The target was a phosphopantetheine binding protein from Actinomycetes, possibly a single domain of it.

Target sequence (residues cited without a prefix): MITLENVKGIMTECLSTRDGPVTIDLDSPIEIDSFTLVWILHLLEERHNIEIAPEQSDFPSLMSVRDLHGYLAENFPDRVSLEG

Starting antibody Fv (H: heavy, L: light, each numbered sequentially): VH: DVQLQESGPSLVKPSQTLSLTCSVTGDTSTYSFWSWIRKFPGNRLEYMGYVFGRSITGYNPSLKSRISITRDTSKNQYYLDLNSVTTEDTATYYCANDATLYWGQGTLVTVSA VL: DIVLTQSPATLSVTPGNSVSLSCRASQSVLSNLHWYQQKSHESPRLLIKAASTLESGIPSRFSGSGSGTDFTLSINSVETEDFGMYFCQQIIAFIPTFGGGTKLEIK

Predicted complex (target, then binder):
């Protein structure tokens, strides 16, 4: 079951490797480029068994941790913890 | 410090498969993008595609039926195969790490009868 | 695909003068635009990441600005080593397309 903190951890890891150490909050929108999205989706698959093809997703280029977690809750309800 | 070096043939005949190798040296992360980009005569750059991690790929739709990018992590190498080449595929081919942050020296490939 | 239009195609400048190079996107790329320099017989070199972040080791006479659709690479007091091709690249959308380039040459 993936939590808000798991999603935050994944996004933080991908952004920190790209940009150096960063801190993000749950609600502030973040610019996610096409490569960072591929990385985030791969970690979701590898760590949480959530499979999303990048070309089939309609993710906005600007999204928050909560936005991504909400998408997962809506589309993979059996894999997501609603507790943050 | 990451260094990339392309290798392969400099001359390929039309209808053949163009096969290139990128050899990587230096420290690399577990989750890296390994890209191929080409520069045509006239200085136009085209992003061809990537392999990410072990086997996740993304290809330029204009090349999707002809292109394959693969990786051998044990050799720290990744590969470009471009099928059914024509003279329009004559270009300098670059491999690049971390989604175009670090580029190899480039190798000119001429497609000619 | 997101089209990047660079202007001018060629820019002639006397060393010591300052120049600005333009890159215009067909739709917003937010700040997800890189600038590269490519000198003759060399591979491209990253100058500016994410519209305005100067890459480590790049001289401070280079700077980038803009967001959305209109971007500028500025070079203060051009040096002889700066002559060559300059390319912009967007990375917000796959395919990460490049502009057609601007050639910076000596006047």
């Amino acid at each position: 079951m993936i939590t808000l903190e798991n999603v935050k951890g994944i996004m933080t890891e991908c952004l920190s490797t790209r940009d150096g150490p960063v801190t993000i909050d749950l609600d502030s929108p973040i610019e996610i480029d096409s490569f960072t999205l591929v990385w985030i989706l791969h970690l979701l698959e590898e760590r949480h068994n959530i499979e999303i093809a990048p070309e089939q997703s309609d993710f906005p280029s600007l999204m928050s941790v909560r936005d991504l977690h909400g998408y997962l809750a809506e589309n993979f309800p059996d894999r997501v913890s609603l507790e943050g | 410090d990451v260094q990339l070096q392309e290798s392969g043939p400099s001359l390929v005949k039309p209808s053949q498969t163009l096969s290139l190798t990128c050899s990587v040296t230096g420290d690399t992360s577990t989750y890296s993008f390994w890209s191929w980009i080409r520069k045509f005569p006239g200085n136009r750059l085209e992003y061809m595609g990537y392999v990410f991690g072990r086997s996740i790929t993304g290809y330029n739709p204009s090349l999707k039926s002809r292109i394959s990018i693969t990786r051998d992590t044990s050799k720290n190498q990744y590969y470009l195969d471009l099928n059914s080449v024509t003279t329009e595929d004559t270009a300098t081919y670059y491999c690049a790490n971390d989604a175009t942050l670090y580029w190899g020296q480039g190798t000119l490939v001429t497609v000619s009868a | 695909d997101i089209v990047l239009t660079q202007s001018p195609a060629t820019l002639s400048v006397t060393p010591g003068n300052s120049v600005s190079l333009s890159c215009r996107a067909s739709q917003s790329v937010l700040s997800n635009l890189h600038w590269y320099q490519q000198k003759s017989h060399e591979s491209p070199r990253l100058l500016i990441k994410a519209a305005s972040t100067l890459e480590s080791g790049i001289p401070s006479r280079f700077s980038g600005s803009g967001s959305g659709t209109d971007f500028t690479l500025s070079i203060n007091s051009v040096e002889t080593e700066d002559f060559g091709m300059y390319f912009c690249q967007q990375i917000i959308a796959f395919i990460p397309t490049f502009g057609g380039g601007t050639k910076l040459e000596i006047k």

All structures and changes in binding were computed, not measured.

The first candidate combined H:S32T, H:G58L, L:I91T and L:F94L, and it came out ahead in the prediction. In CDR-L3, L:T91 kept the isoleucine's contacts with D33, S34 and F35 and added a hydrogen bond to D33, a natural partner for a hydroxyl. L:F94 had only grazed S34, whereas leucine settled against P54 and E55. H:L58 also reached E55, while H:32 made no lasting contact either way. No single edit could be credited, and all four were carried forward as the template, the best design so far.

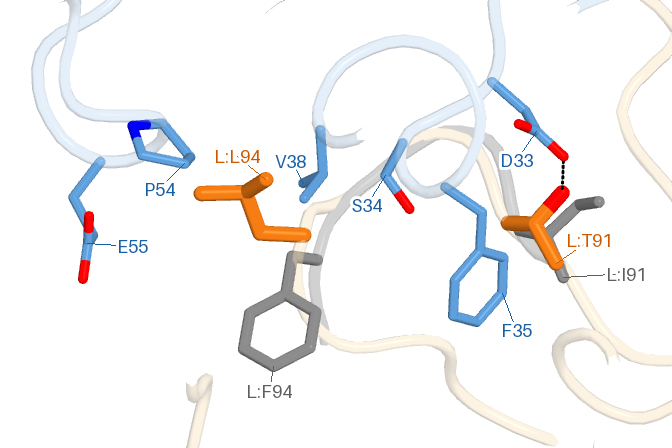
L:I91T and L:F94L with D33, S34, F35, P54 and E55; old side chains are gray, new ones orange and target residues blue. Only one of the repeated predictions is pictured each time, with dashes for its possible hydrogen bonds; the text goes by what most predictions agree on, which may be fewer bonds.

With H:Y31E, L:S31Y, L:N32G and L:P96Y, predicted binding was far weaker than the template's. H:E31 still touched W39 and H42 but lost the tyrosine's contact with L43 and hydrogen bond to E46. L:Y31 gave up serine's hydrogen bonds to E31, and L:G32 let go of D33. Tyrosine replaced L:P96's packing against F35 with a hydrogen bond to its backbone, and H:Y47 and H:Y50 lost F35 too, suggesting a disrupted pocket around that ring.

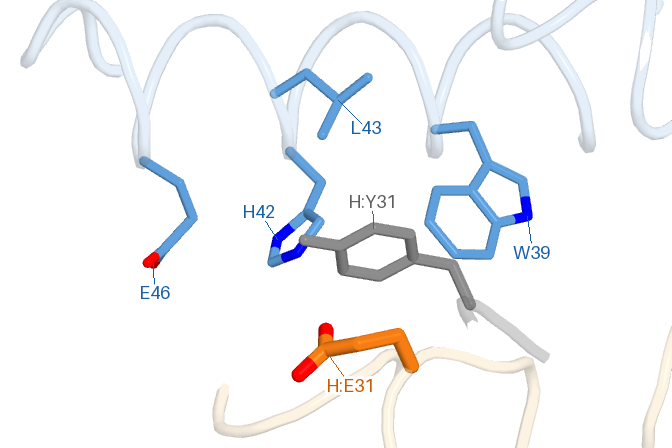
H:Y31E with W39, H42, L43 and E46.

Next, L:L30G, L:I92N, L:A93S and L:L94F were predicted to be tolerated, leaving the template unchanged. Packing against E31 and S61 faded at L:30 and L:92, while L:S93 kept the backbone hydrogen bond to S34. L:F94 left E55 but lay against S34, L37, V38 and P54, and H:D98 gained a salt bridge to R18. The gains and losses may have cancelled.

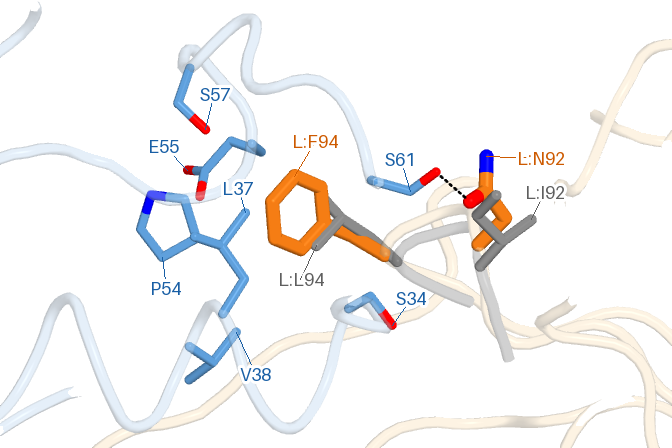
L:L94F and L:I92N with S34, L37, V38, P54 and S61.

A candidate carrying H:I56V, H:L58G, H:A99N and L:A93S came out behind in the prediction. The smaller CDR-H2 residues loosened contact with H42 and lost E55, while L:S93 behaved as before. H:A99 had rested against F35, but the larger, polar asparagine merely brushed R18, and H:Y50 lost F35 as well. Poorer burial of that ring plausibly contributed.

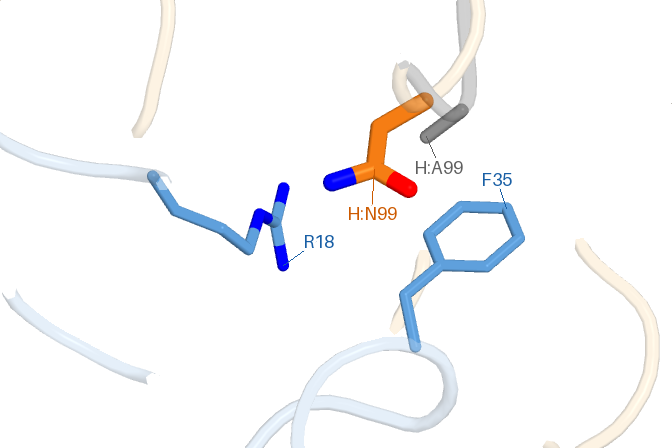
H:A99N with R18 and F35.

H:I56A alone left predicted binding about the same and was not kept. Alanine no longer reached H42, which suggested that the isoleucine's contact there was worth little.

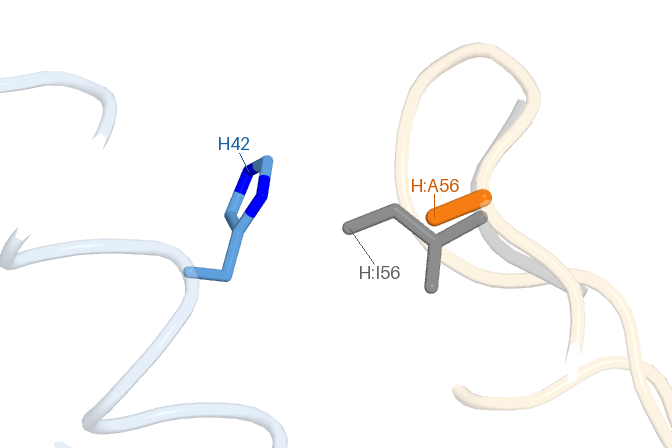
H:I56A with H42.

H:T100D, in CDR-H3, was predicted to stabilize the complex and joined the template. Threonine had made no lasting contact, and aspartate only skimmed F35, so its own contacts did not explain the result. The effect may have been indirect, since H:F52 and H:I56 now met V38 and H:L58 reached P54.

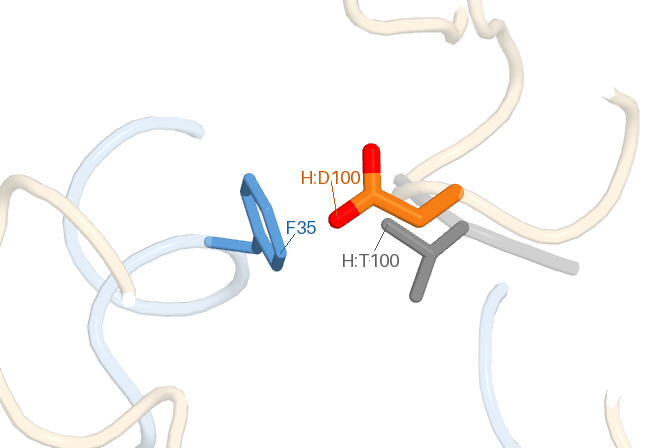
H:T100D with F35.

H:F33V, in CDR-H1, was predicted to be damaging. Phenylalanine had spanned F35 and V38, while valine reached only F35. With no other contact changes, the likely explanation was that this hydrophobic patch needed a larger side chain to cover it.

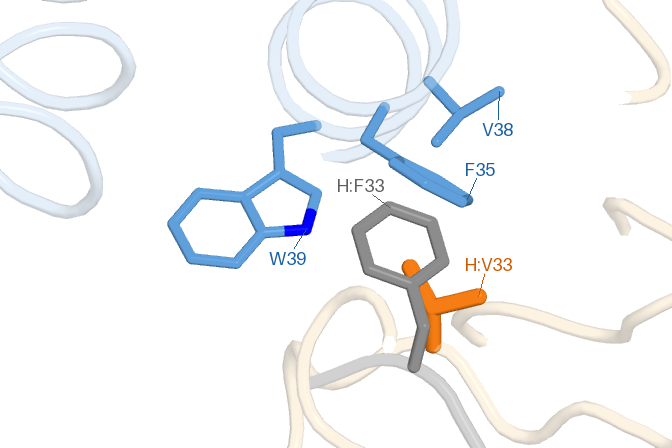
H:F33V with F35, V38 and W39.

The combination of H:I56R, L:L30G, L:N32L and L:E55L was predicted to be advantageous and became the template. H:R56 traded nonpolar contact with V38 and H42 for a salt bridge to E45, a sensible exchange on an acidic target. L:L32 leaned on E31 as well as D33, perhaps compensating as L:G30 largely withdrew from E31 and left S61. L:55 stayed off the interface. Elsewhere, H:Y31 gained T17, H:F33 gained W39, and L:K49 paired with D19. The new charge pairs were an attractive explanation, but no edit was isolated.

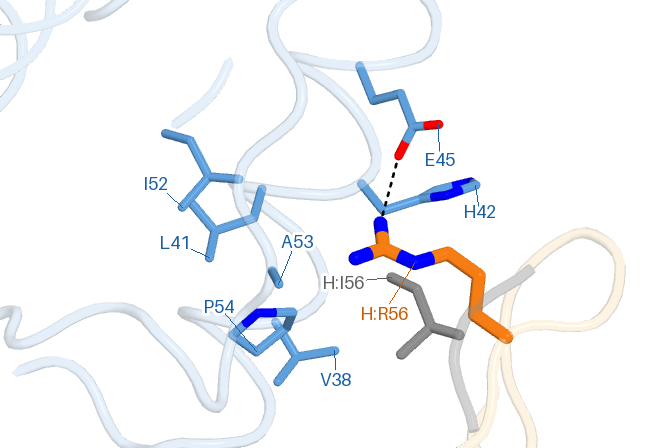
H:I56R with V38, H42 and E45.

Predicted binding was weaker after H:R56I, H:L58G, H:D100T and L:A93S. The heavy-chain edits restored starting residues, swapping the E45 salt bridge for contact with H42 and removing both H:58's contact with E55 and H:100's light touch on F35. L:S93 retained its backbone bond to S34. Because H:T100D had helped on its own, undoing it probably accounted for some of the loss.

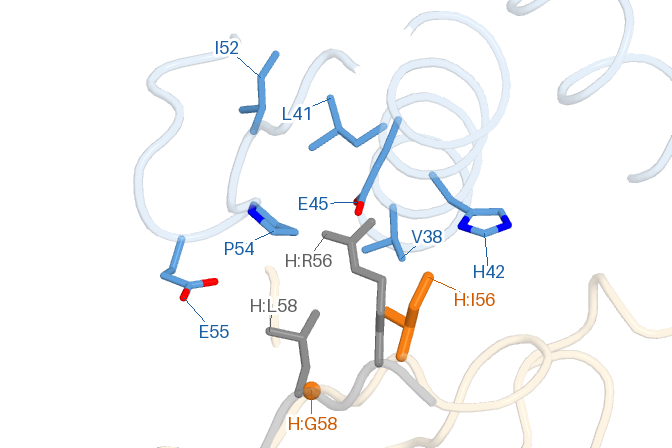
H:R56I and H:L58G with H42, E45, P54 and E55.

H:T30I, H:G53A, L:G30L and L:I92K together came out level in the prediction, so the template stood. H:30 remained at the fringe of W39, H:A53 made firmer contact with H42, and L:K92 sat against S61 as isoleucine had. L:L30 recovered E31 and S61, but L:L32 lost E31, hinting that these leucines did overlapping jobs.

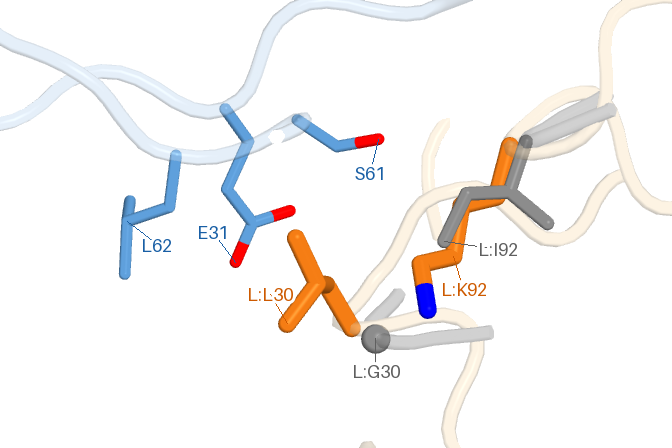
L:G30L and L:I92K with E31, S61 and L62.

The set H:R56H, H:D100A, L:G30R and L:L94F was predicted to destabilize the complex severely, and the binder shifted on the target. Histidine replaced the E45 salt bridge with hydrogen bonds to E45 and E51, and H:A100 lost touch with F35. L:R30 formed a salt bridge to E31, and L:F94 again spread over S34, L37, V38 and P54, yet these contacts did not rescue the candidate. L:L94F had been tolerated in other company, so losing H:R56 and H:D100 looked more suspect, though the shift made blame hard to assign.

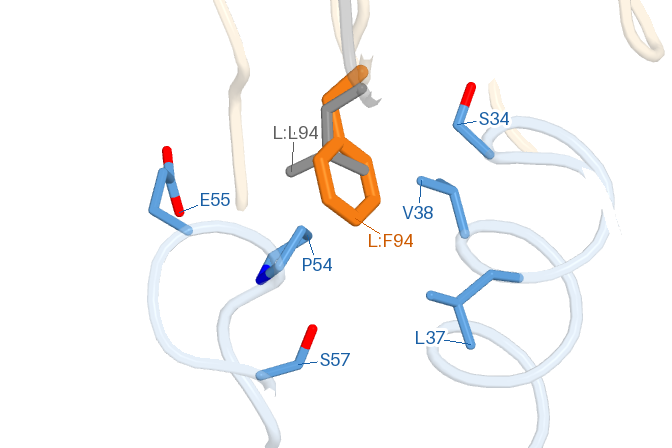
L:L94F with S34, L37, V38, P54 and E55.

On its own, H:Y31R was predicted to be tolerated, though it was not adopted. The tyrosine had touched T17, R18 and W39 and hydrogen-bonded to T36, whereas arginine found no stable partner. The contacts did not explain why that loss cost so little.

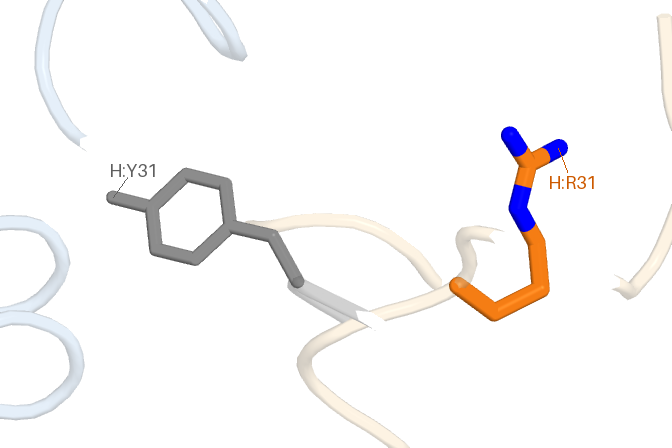
H:Y31R, with the old binder laid onto the new pose and no target residue close enough to draw.

The single edit L:L94K came out behind in the prediction. Lysine stayed against E55 and hydrogen-bonded to the backbone of E55 and S57, but it lost P54, and H:F33 came away from W39. Polar bonds that compete with water may have been a poor substitute for leucine's nonpolar fit against the proline.

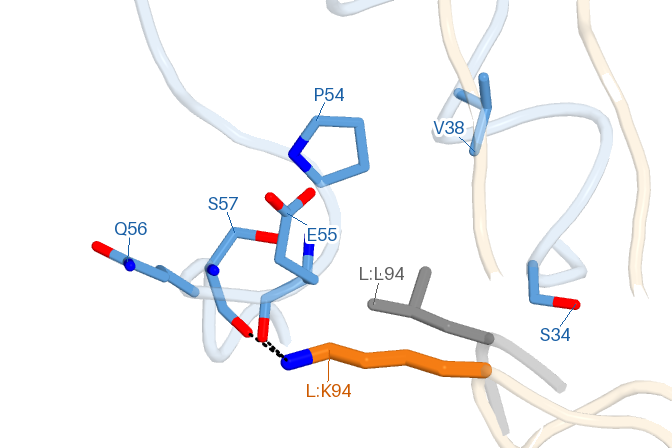
L:L94K with P54, E55 and S57.

H:F33L, H:R54E, H:R56I and L:L32W were jointly predicted to be damaging. H:L33 held F35 but not V38 or W39, echoing the valine. The CDR-H2 salt bridges to E46 and E45 disappeared, and H:E54 put a negative charge where a positive one had faced these acids. Extra packing, by H:I56 against V38, L41 and H42 and by L:W32 against I32, apparently could not make up the difference.

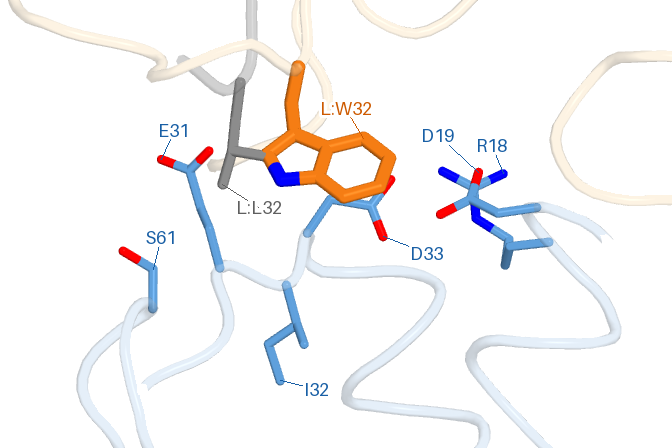
L:L32W with E31, I32 and D33.

For H:Y31V, H:F33Q, H:R56T and H:L58I, predicted binding was weaker. H:V31 and H:T56 made no lasting contacts, H:Q33 retained only F35, and H:I58 touched P54 instead of E55. Since H:Y31's contacts had seemed dispensable, reduced coverage at H:33 and the missing E45 salt bridge were the likelier causes.

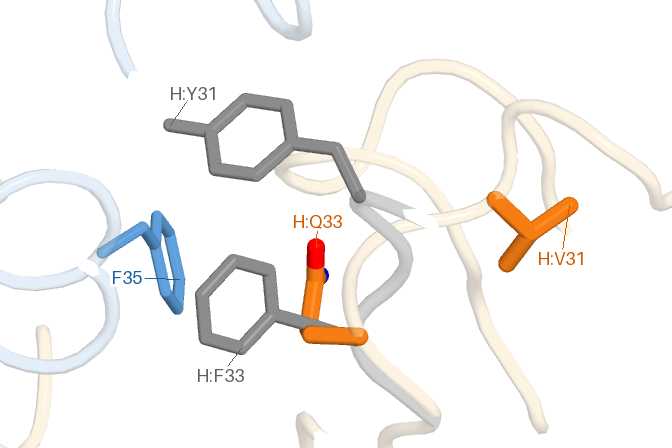
H:Y31V and H:F33Q with F35, the old binder laid onto the new pose.

The best design overall was the template from the eighth candidate, which came out far ahead of the start in the prediction and had a confidently modelled interface. It carried H:S32T, H:I56R, H:G58L, H:T100D, L:L30G, L:N32L, L:E55L, L:I91T and L:F94L.

Final sequence: VH: DVQLQESGPSLVKPSQTLSLTCSVTGDTSTYTFWSWIRKFPGNRLEYMGYVFGRSRTLYNPSLKSRISITRDTSKNQYYLDLNSVTTEDTATYYCANDADLYWGQGTLVTVSA VL: DIVLTQSPATLSVTPGNSVSLSCRASQSVGSLLHWYQQKSHESPRLLIKAASTLLSGIPSRFSGSGSGTDFTLSINSVETEDFGMYFCQQTIALIPTFGGGTKLEIK

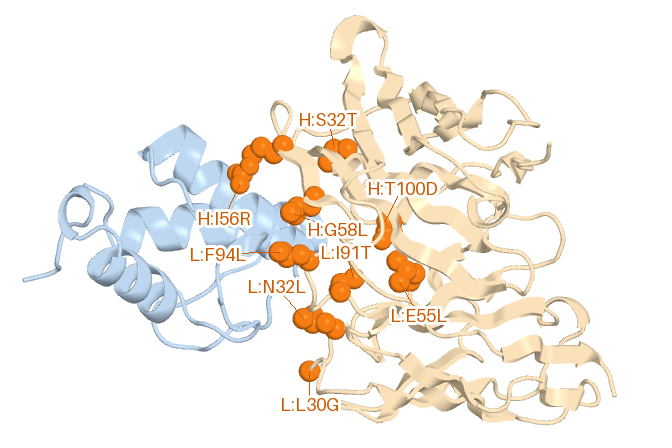
The whole final complex, with the target pale blue, the binder pale orange and side chains that differ from the start as orange spheres.

Against this target, the predictions favored a nonpolar enclosure for F35, built from aromatic H:F33, H:Y47 and H:Y50 and compact H:A99, L:T91 and L:P96. Single edits gave the clearest preferences: phenylalanine over valine at H:33, where the ring also covered V38 and W39, leucine over lysine at L:94 beside P54, and aspartate over threonine at H:100, for uncertain reasons.

With support only from combined edits, they also favored arginines at H:54 and H:56 facing E46 and E45, leucines at H:58 and L:32, and a small hydroxyl residue at L:91 bonding to D33 alongside CDR-L3's backbone bonds to S34. H:30, L:30 and L:92 looked more forgiving, and H:31 accepted arginine. The changes to avoid, as modelled, were shrinking H:33, putting larger polar residues at H:99 or L:96, and stripping positive charge from CDR-H2.